Q: Two sequences to start. The target is the copper resistance protein CopZ from Streptococcus, possibly one domain of it: MQQEIQLAGLSCQNCAHHVEVAFSKLPKVAQVTVNLEDSVAHVDTKEAYSQDQYQEALGPLPYKVVGLAGGK
The starting binder is a nanobody, numbered sequentially along the chain: QVQLQESGGGLVQAGGSLRLSCAASGRTDSIEYVGWFRQAPGKEREFVATVFSSNDEVVYADFVKGRFTLSRDNAKNMVYLQMNSLKPEDTAVYYCGANVRLRAFDKAEKYSYWGQGTQVTVSS
Where does the nanobody sit, and what does the site offer?

A: It sits mainly on two neighboring strands of the target. One contributes Glu4, Gln6, Leu7 and Ala8, the other Lys64 through Ala69. Helix residue Gln51 lies at one side, and the loop residues Glu37 and Asp38 at another. So the site is a mostly uncharged strip with a lysine and several acids around it. Two binder loops do most of the work: CDR2 (near residues 52 to 59) covers Gln51 and the Lys64 to Gly67 stretch, while CDR3 (near 101 to 110) covers Glu4, Gln6, Ala69 and the acidic loop. Everything here, structures and effects alike, is computed by a structure prediction model; no binding has been measured.

Q: Trial 1 is L102I. Leu102, in CDR3, packs against the target's Glu4, Gln6 and Ala69. What does isoleucine do there?

A: The mutation is strongly disfavored by the calculation, and the parent sequence stays as it is. The model finds no placement it trusts, so there are no new contacts to read. Isoleucine is as greasy and as large as leucine, so the likely issue is its different, branched shape.

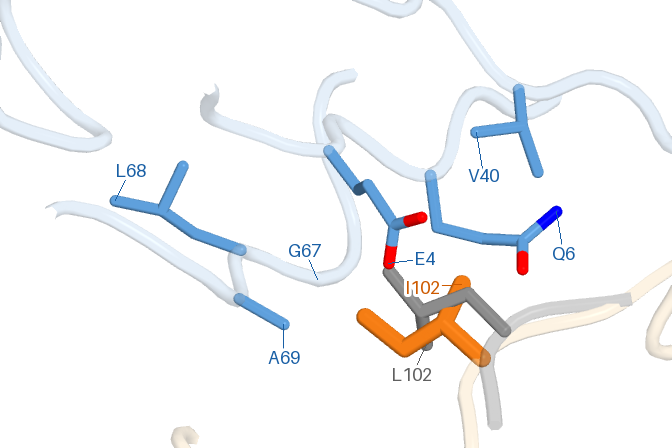
Trial 1, L102I: old side chain in gray, new one in orange, and target residues including Glu4, Gln6 and Ala69 in blue. Throughout, dashed lines are the polar contacts of just the one model drawn; the description keeps to bonds found in a majority of the models.

Q: Trial 2 is S54L. Ser54, in CDR2, makes only glancing contact with the target's Gly67 and Leu68. What follows from a larger, greasy side chain?

A: The variant is far more likely to bind, by the model, and S54L enters the parent sequence. Leu54 now nestles against Gln51, Val66 and Gly67. Nearby, Asn55 exchanges its hydrogen bonds to Gln51 and the backbone of Val66 for one to the backbone of Val65, and Leu102 also reaches Gly67. Presumably leucine buries greasy surface that serine leaves exposed.

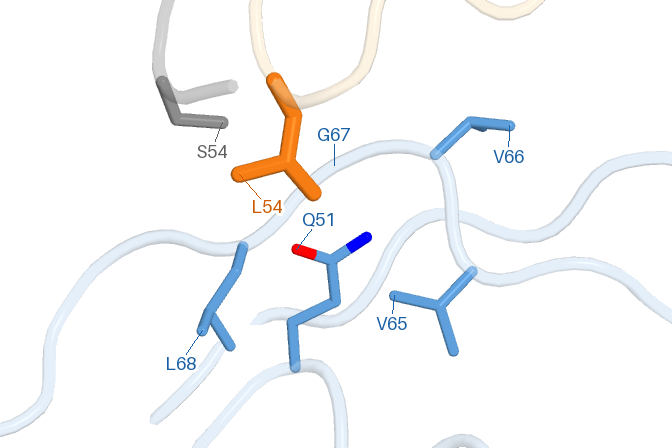
Trial 2, S54L, with target residues Gln51, Val65, Val66, Gly67 and Leu68.

Q: Trial 3 is A104Q. Ala104, in CDR3, uses its backbone to hydrogen-bond the target's Asp38. Does a longer polar side chain fit?

A: Predicted binding is much weaker, so alanine remains. The calculation offers no dependable pose for the glutamine. A plausible reason is bulk: the larger side chain may not fit where alanine's backbone comes close to the target.

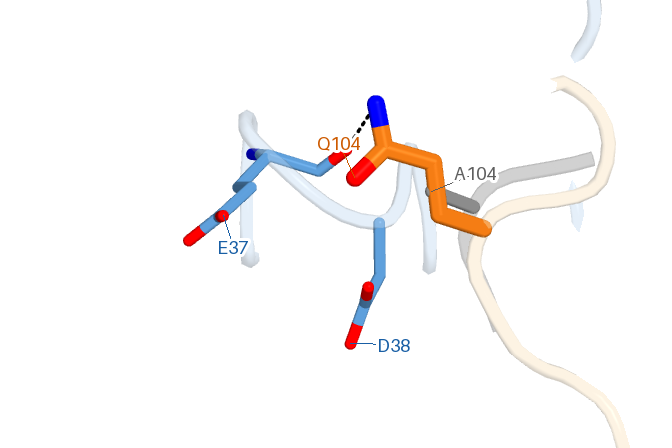
Trial 3, A104Q, beside target residues Glu37 and Asp38.

Q: Trial 4 is N55L. Asn55, next to Leu54 in CDR2, has a side-chain hydrogen bond to the backbone of the target's Val65. What if it becomes greasy too?

A: This is a poorer predicted binder, and Asn55 is kept. Leu55 does pack on Gln51, Val66, Gly67 and Leu68, but Leu54 gives up its own contacts with the first three and touches Leu68 instead. The new leucine seems to displace its neighbor rather than add to it, and the hydrogen bond to Val65 is gone.

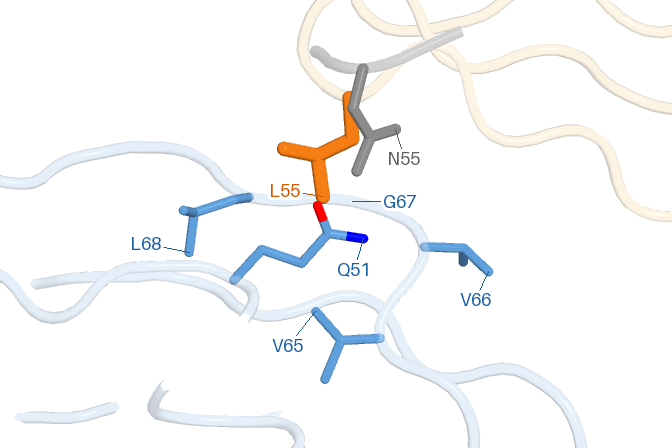
Trial 4, N55L, with the old binder laid onto the new pose near target residues Gln51, Val65, Val66, Gly67 and Leu68.

Q: Trial 5 repeats L102I, now with Leu54 in the parent sequence. Leu102 currently packs on the target's Glu4, Gln6, Gly67, Leu68 and Ala69. Does the new setting change the answer?

A: No: the calculation again disfavors isoleucine heavily, and Leu102 stays. This time a pose can be read. Ile102 holds on to Gln6, Gly67 and Leu68 but loses Glu4 and Ala69, and the backbone hydrogen bond from Ala104 to Asp38 disappears. Side-chain shape again looks like the likeliest cause, since size and greasiness hardly change.

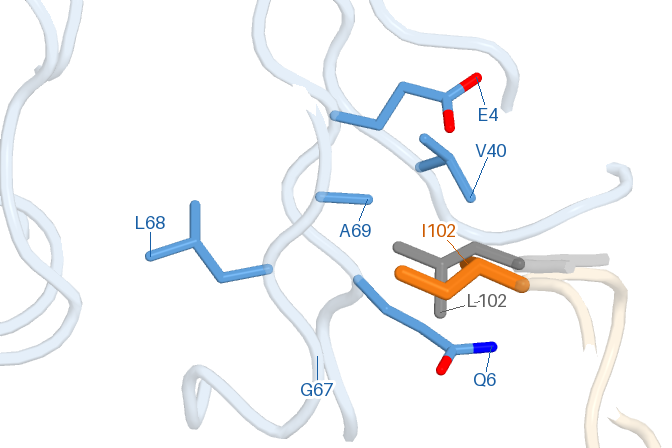
Trial 5, L102I in the Leu54 background, with target residues including Glu4, Gln6, Gly67, Leu68 and Ala69.

Q: Trial 6 is A104E. Ala104 still makes its backbone hydrogen bond to the target's Asp38. How does a negatively charged side chain fare?

A: It is a far poorer predicted binder, so the parent sequence is unchanged. No reliable contacts emerge for Glu104. Repulsion from Glu37 and Asp38 may contribute, but neutral glutamine does badly here too, so size is the explanation that covers both.

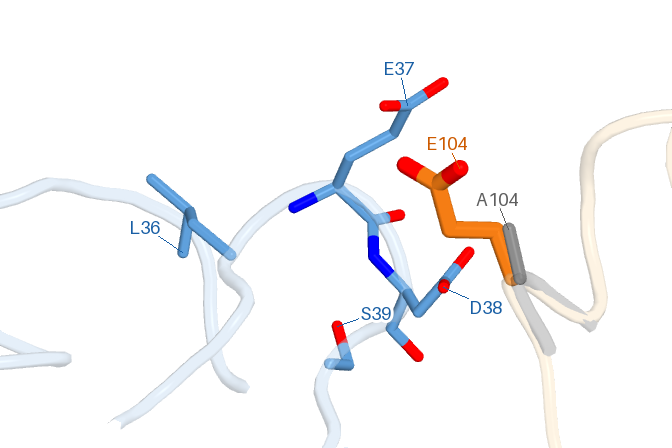
Trial 6, A104E, laid onto the earlier design's pose near target residues Leu36, Glu37, Asp38 and Ser39.

Q: Trial 7 is F105Y. Phe105, in CDR3, packs on the target's Gln6. What does an added hydroxyl do?

A: Very little: predicted binding is about the same, and phenylalanine is retained. Tyr105 keeps Gln6 and also touches Ala8. The aromatic ring is common to both residues, which probably explains the near tie.

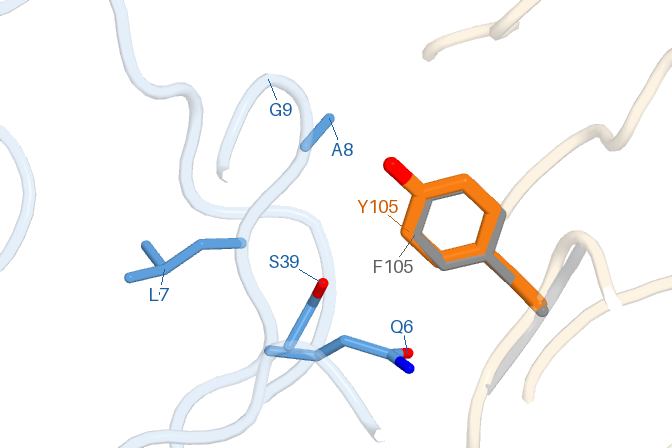
Trial 7, F105Y, with target residues including Gln6 and Ala8.

Q: Trial 8 is L54N. Leu54 packs on the target's Gln51, Val66 and Gly67. Can a polar side chain of similar size replace it?

A: Not according to the model, which makes the variant far less likely to bind; Leu54 stays. Asn54 only grazes Gln51, Val66, Gly67 and Leu68. Phe52 regains Gln6 and Asn55 regains Gln51, yet Leu102 loses Gly67. Asparagine's polarity probably suits this greasy contact poorly.

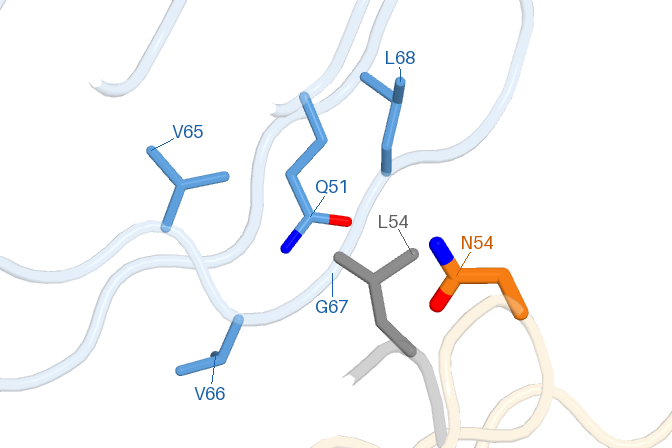
Trial 8, L54N, with target residues Gln51, Val65, Val66, Gly67 and Leu68.

Q: Trial 9 is L54V. The same Leu54 contacts are at stake, but valine is greasy, only smaller. Is greasiness enough?

A: It doesn't appear to be. The mutation is strongly disfavored by the calculation and is not carried forward. The model reaches no firm pose, so the lost contacts can't be itemized. Valine's shorter reach is a reasonable suspect.

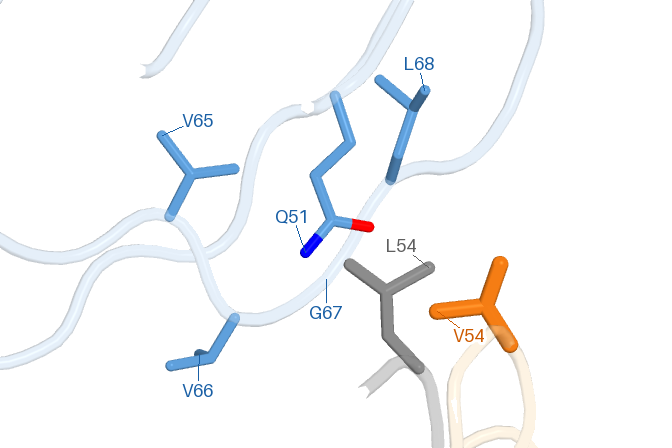
Trial 9, L54V, with target residues Gln51, Val65, Val66, Gly67 and Leu68.

Q: Trial 10 is E32Q. Glu32, in CDR1, has no steady contact with the target. Does removing its charge matter?

A: The variant is a better predicted binder, and E32Q joins S54L in the parent sequence. Gln32 merely brushes Leu68, though, so the contacts do not account for the gain.

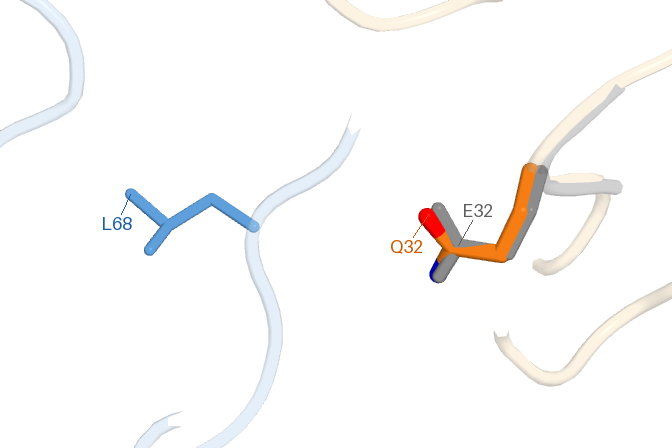
Trial 10, E32Q, beside target residue Leu68.

Q: Trial 11 is E57L. Glu57, in CDR2, forms a salt bridge with the target's Lys64 and packs on Lys64 and Val66. What if that charge is traded for grease?

A: The calculation sees no real difference, so Glu57 stays. Leu57 packs on Val66 but gives up Lys64, salt bridge included. Greasy contact may roughly make up for the missing charge pair.

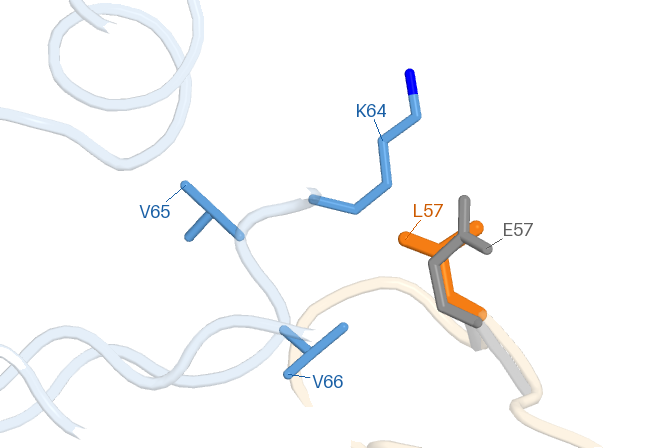
Trial 11, E57L, with target residues Lys64, Val65 and Val66.

Q: Trial 12 is E57Y, at the same position and against the same Glu57 contacts. What does a large aromatic residue do?

A: It is favored by the calculation, and E57Y is carried forward. Tyr57 covers Ala8, Lys64 and Val66, and Phe105 now packs on Ala8 as well. The salt bridge is lost, but the broad ring probably compensates by touching more of the surface.

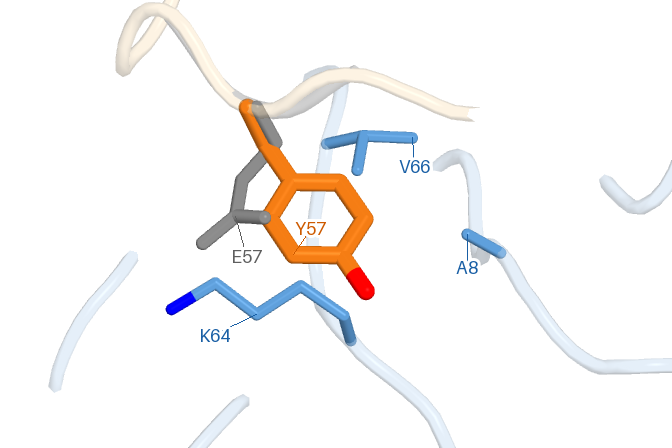
Trial 12, E57Y, with target residues Ala8, Lys64 and Val66.

Q: Trial 13 is L54A. In the current parent sequence, Leu54 packs on the target's Gln51, Val66, Gly67 and Leu68. How much of that side chain is needed?

A: Apparently most of it: predicted binding is far weaker with alanine, and Leu54 remains. Ala54 has only slight contact with Gln51, Val66 and Gly67, and none with Leu68. It is probably too small to fill the space.

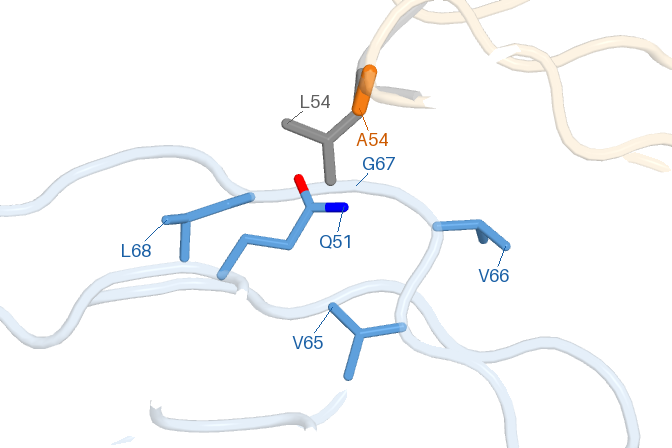
Trial 13, L54A, with target residues Gln51, Val65, Val66, Gly67 and Leu68.

Q: Trial 14 is L54S, which returns position 54 to its original serine, with the other mutations kept. Could hydrogen bonds replace Leu54's packing?

A: They form, but the variant is still a much poorer predicted binder, and leucine is kept. Ser54 hydrogen-bonds to Gln51 and to the backbone of Val66, while Lys110 gains a salt bridge with Asp38. These polar gains seem not to repay the lost greasy contact.

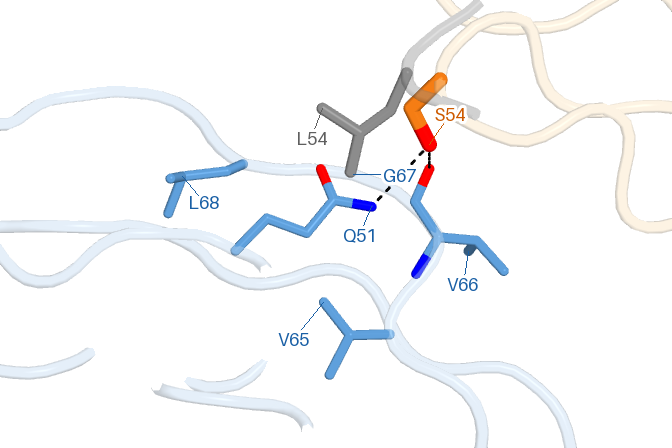
Trial 14, L54S, with target residues Gln51, Val65, Val66, Gly67 and Leu68.

Q: Trial 15 is Y57D. Tyr57 packs on the target's Ala8, Lys64 and Val66. Would an acid facing Lys64 do better?

A: It is less likely to bind, by the model, so Tyr57 stays. Asp57 does form a salt bridge with Lys64 and still packs on Lys64 and Val66, but Ala8 is lost, as is Asn55's hydrogen bond to the backbone of Val65. The charge pair probably doesn't offset the smaller contact area.

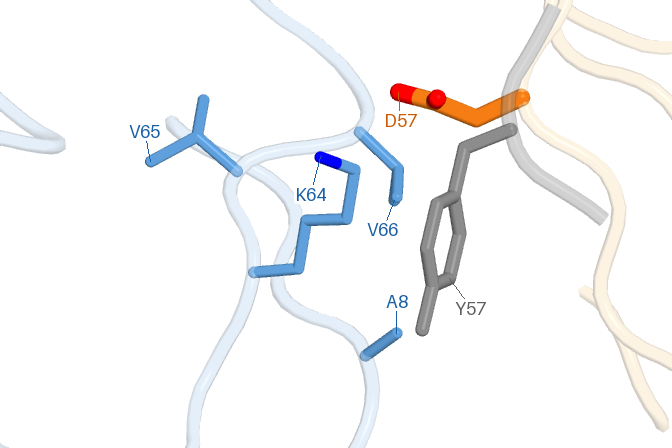
Trial 15, Y57D, with target residues Ala8, Lys64, Val65 and Val66.

Q: Trial 16 is N55S. Asn55 now hydrogen-bonds both to the target's Gln51 and to the backbone of Val65. Can a shorter polar residue do the same?

A: The calculation disfavors it, and asparagine is retained. Ser55 comes near Gln51 and Val65 without keeping either hydrogen bond, perhaps because its side chain is too short.

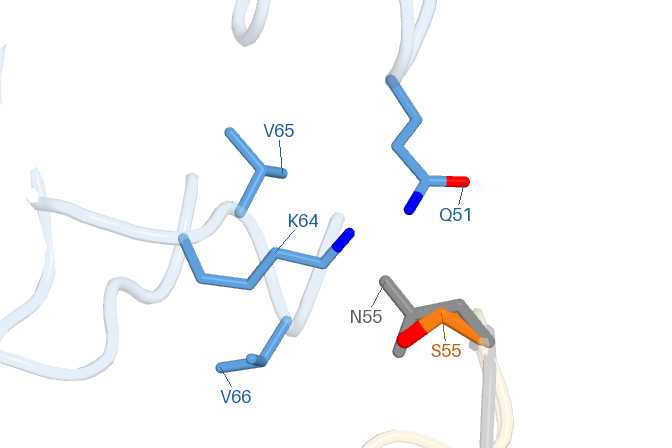
Trial 16, N55S, with target residues Gln51, Lys64, Val65 and Val66.

Q: Trial 17 is F52W. Phe52, in CDR2, packs on the target's Val66. Does a bigger aromatic residue gain anything?

A: Nothing overall: the two are predicted to bind about equally, and phenylalanine stays. Trp52 hydrogen-bonds to Gln6 and packs on Gln6 and Val66, but Phe105 loses Gln6 and Ala8, and Leu54 loses Leu68. Gains and losses may simply cancel.

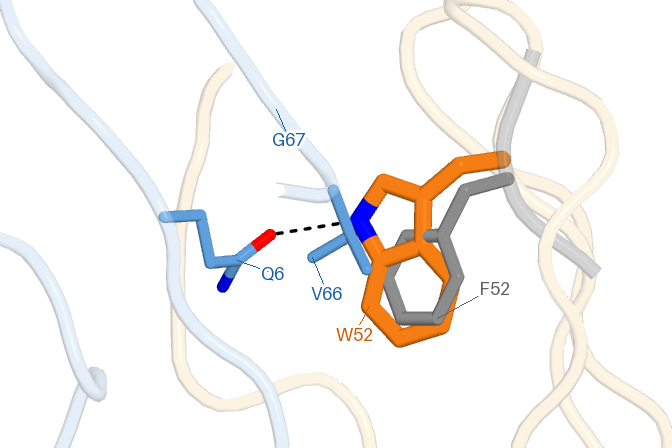
Trial 17, F52W, with target residues Gln6, Val66 and Gly67.

Q: Trial 18 is F105L. Phe105 packs on the target's Gln6 and Ala8. Does it have to be aromatic?

A: The model suggests so: leucine makes a far poorer predicted binder, and Phe105 is kept. Leu105 has only a faint touch on Gln6 and none on Ala8, and Leu54 loses Leu68. Without the flat ring, the side chain probably covers too little of the surface.

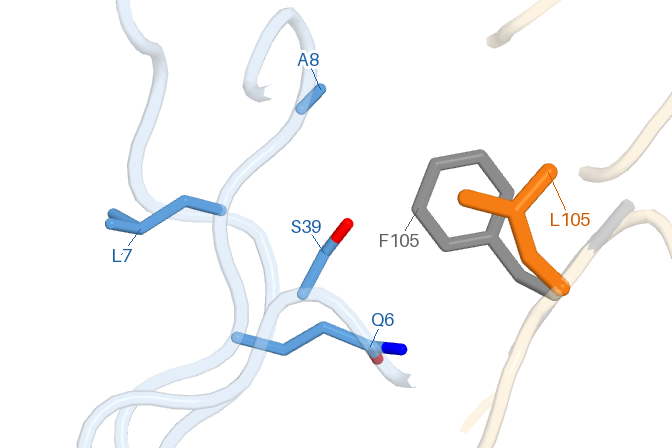
Trial 18, F105L, with target residues Gln6, Leu7, Ala8 and Ser39.

Q: Which design stands at the end?

A: The parent sequence now carries S54L + E32Q + E57Y, and by the model it is far more likely to bind than the starting nanobody: QVQLQESGGGLVQAGGSLRLSCAASGRTDSIQYVGWFRQAPGKEREFVATVFSLNDYVVYADFVKGRFTLSRDNAKNMVYLQMNSLKPEDTAVYYCGANVRLRAFDKAEKYSYWGQGTQVTVSS

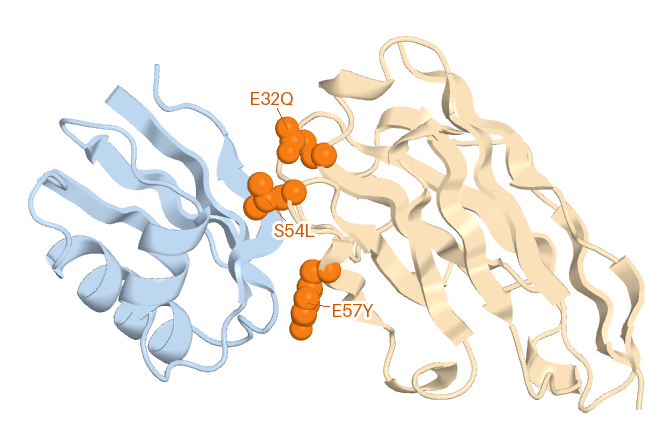
The whole final complex, with the target in pale blue, the binder in pale orange, and the side chains changed from the start as orange spheres.

Q: So what does this target want from a binder?

A: The predictions favor greasy and aromatic side chains over the two strands, with a few well-placed polar contacts around them. Position 54 is the clearest case: leucine is favored against Gln51, Val66, Gly67 and Leu68, while serine, alanine, asparagine and valine all fall far behind, even when serine forms hydrogen bonds. Position 102 also wants leucine; isoleucine fails in both backgrounds.

Position 105 needs an aromatic ring over Gln6 and Ala8, with phenylalanine and tyrosine about equal. At position 52, phenylalanine and tryptophan do equally well. Position 57 favors tyrosine across Ala8, Lys64 and Val66; a salt bridge to Lys64 alone is not a good substitute.

Asparagine suits position 55, where its side chain can hydrogen-bond to Gln51 and the backbone of Val65; both leucine and serine are poorer. Position 104 favors small alanine, whose backbone meets Asp38, so larger polar or acidic side chains are best avoided there. Lys110 pairs sensibly with the acidic Glu37, but no trial tests it. Glutamine at position 32 is favored over glutamate for reasons the contacts leave open.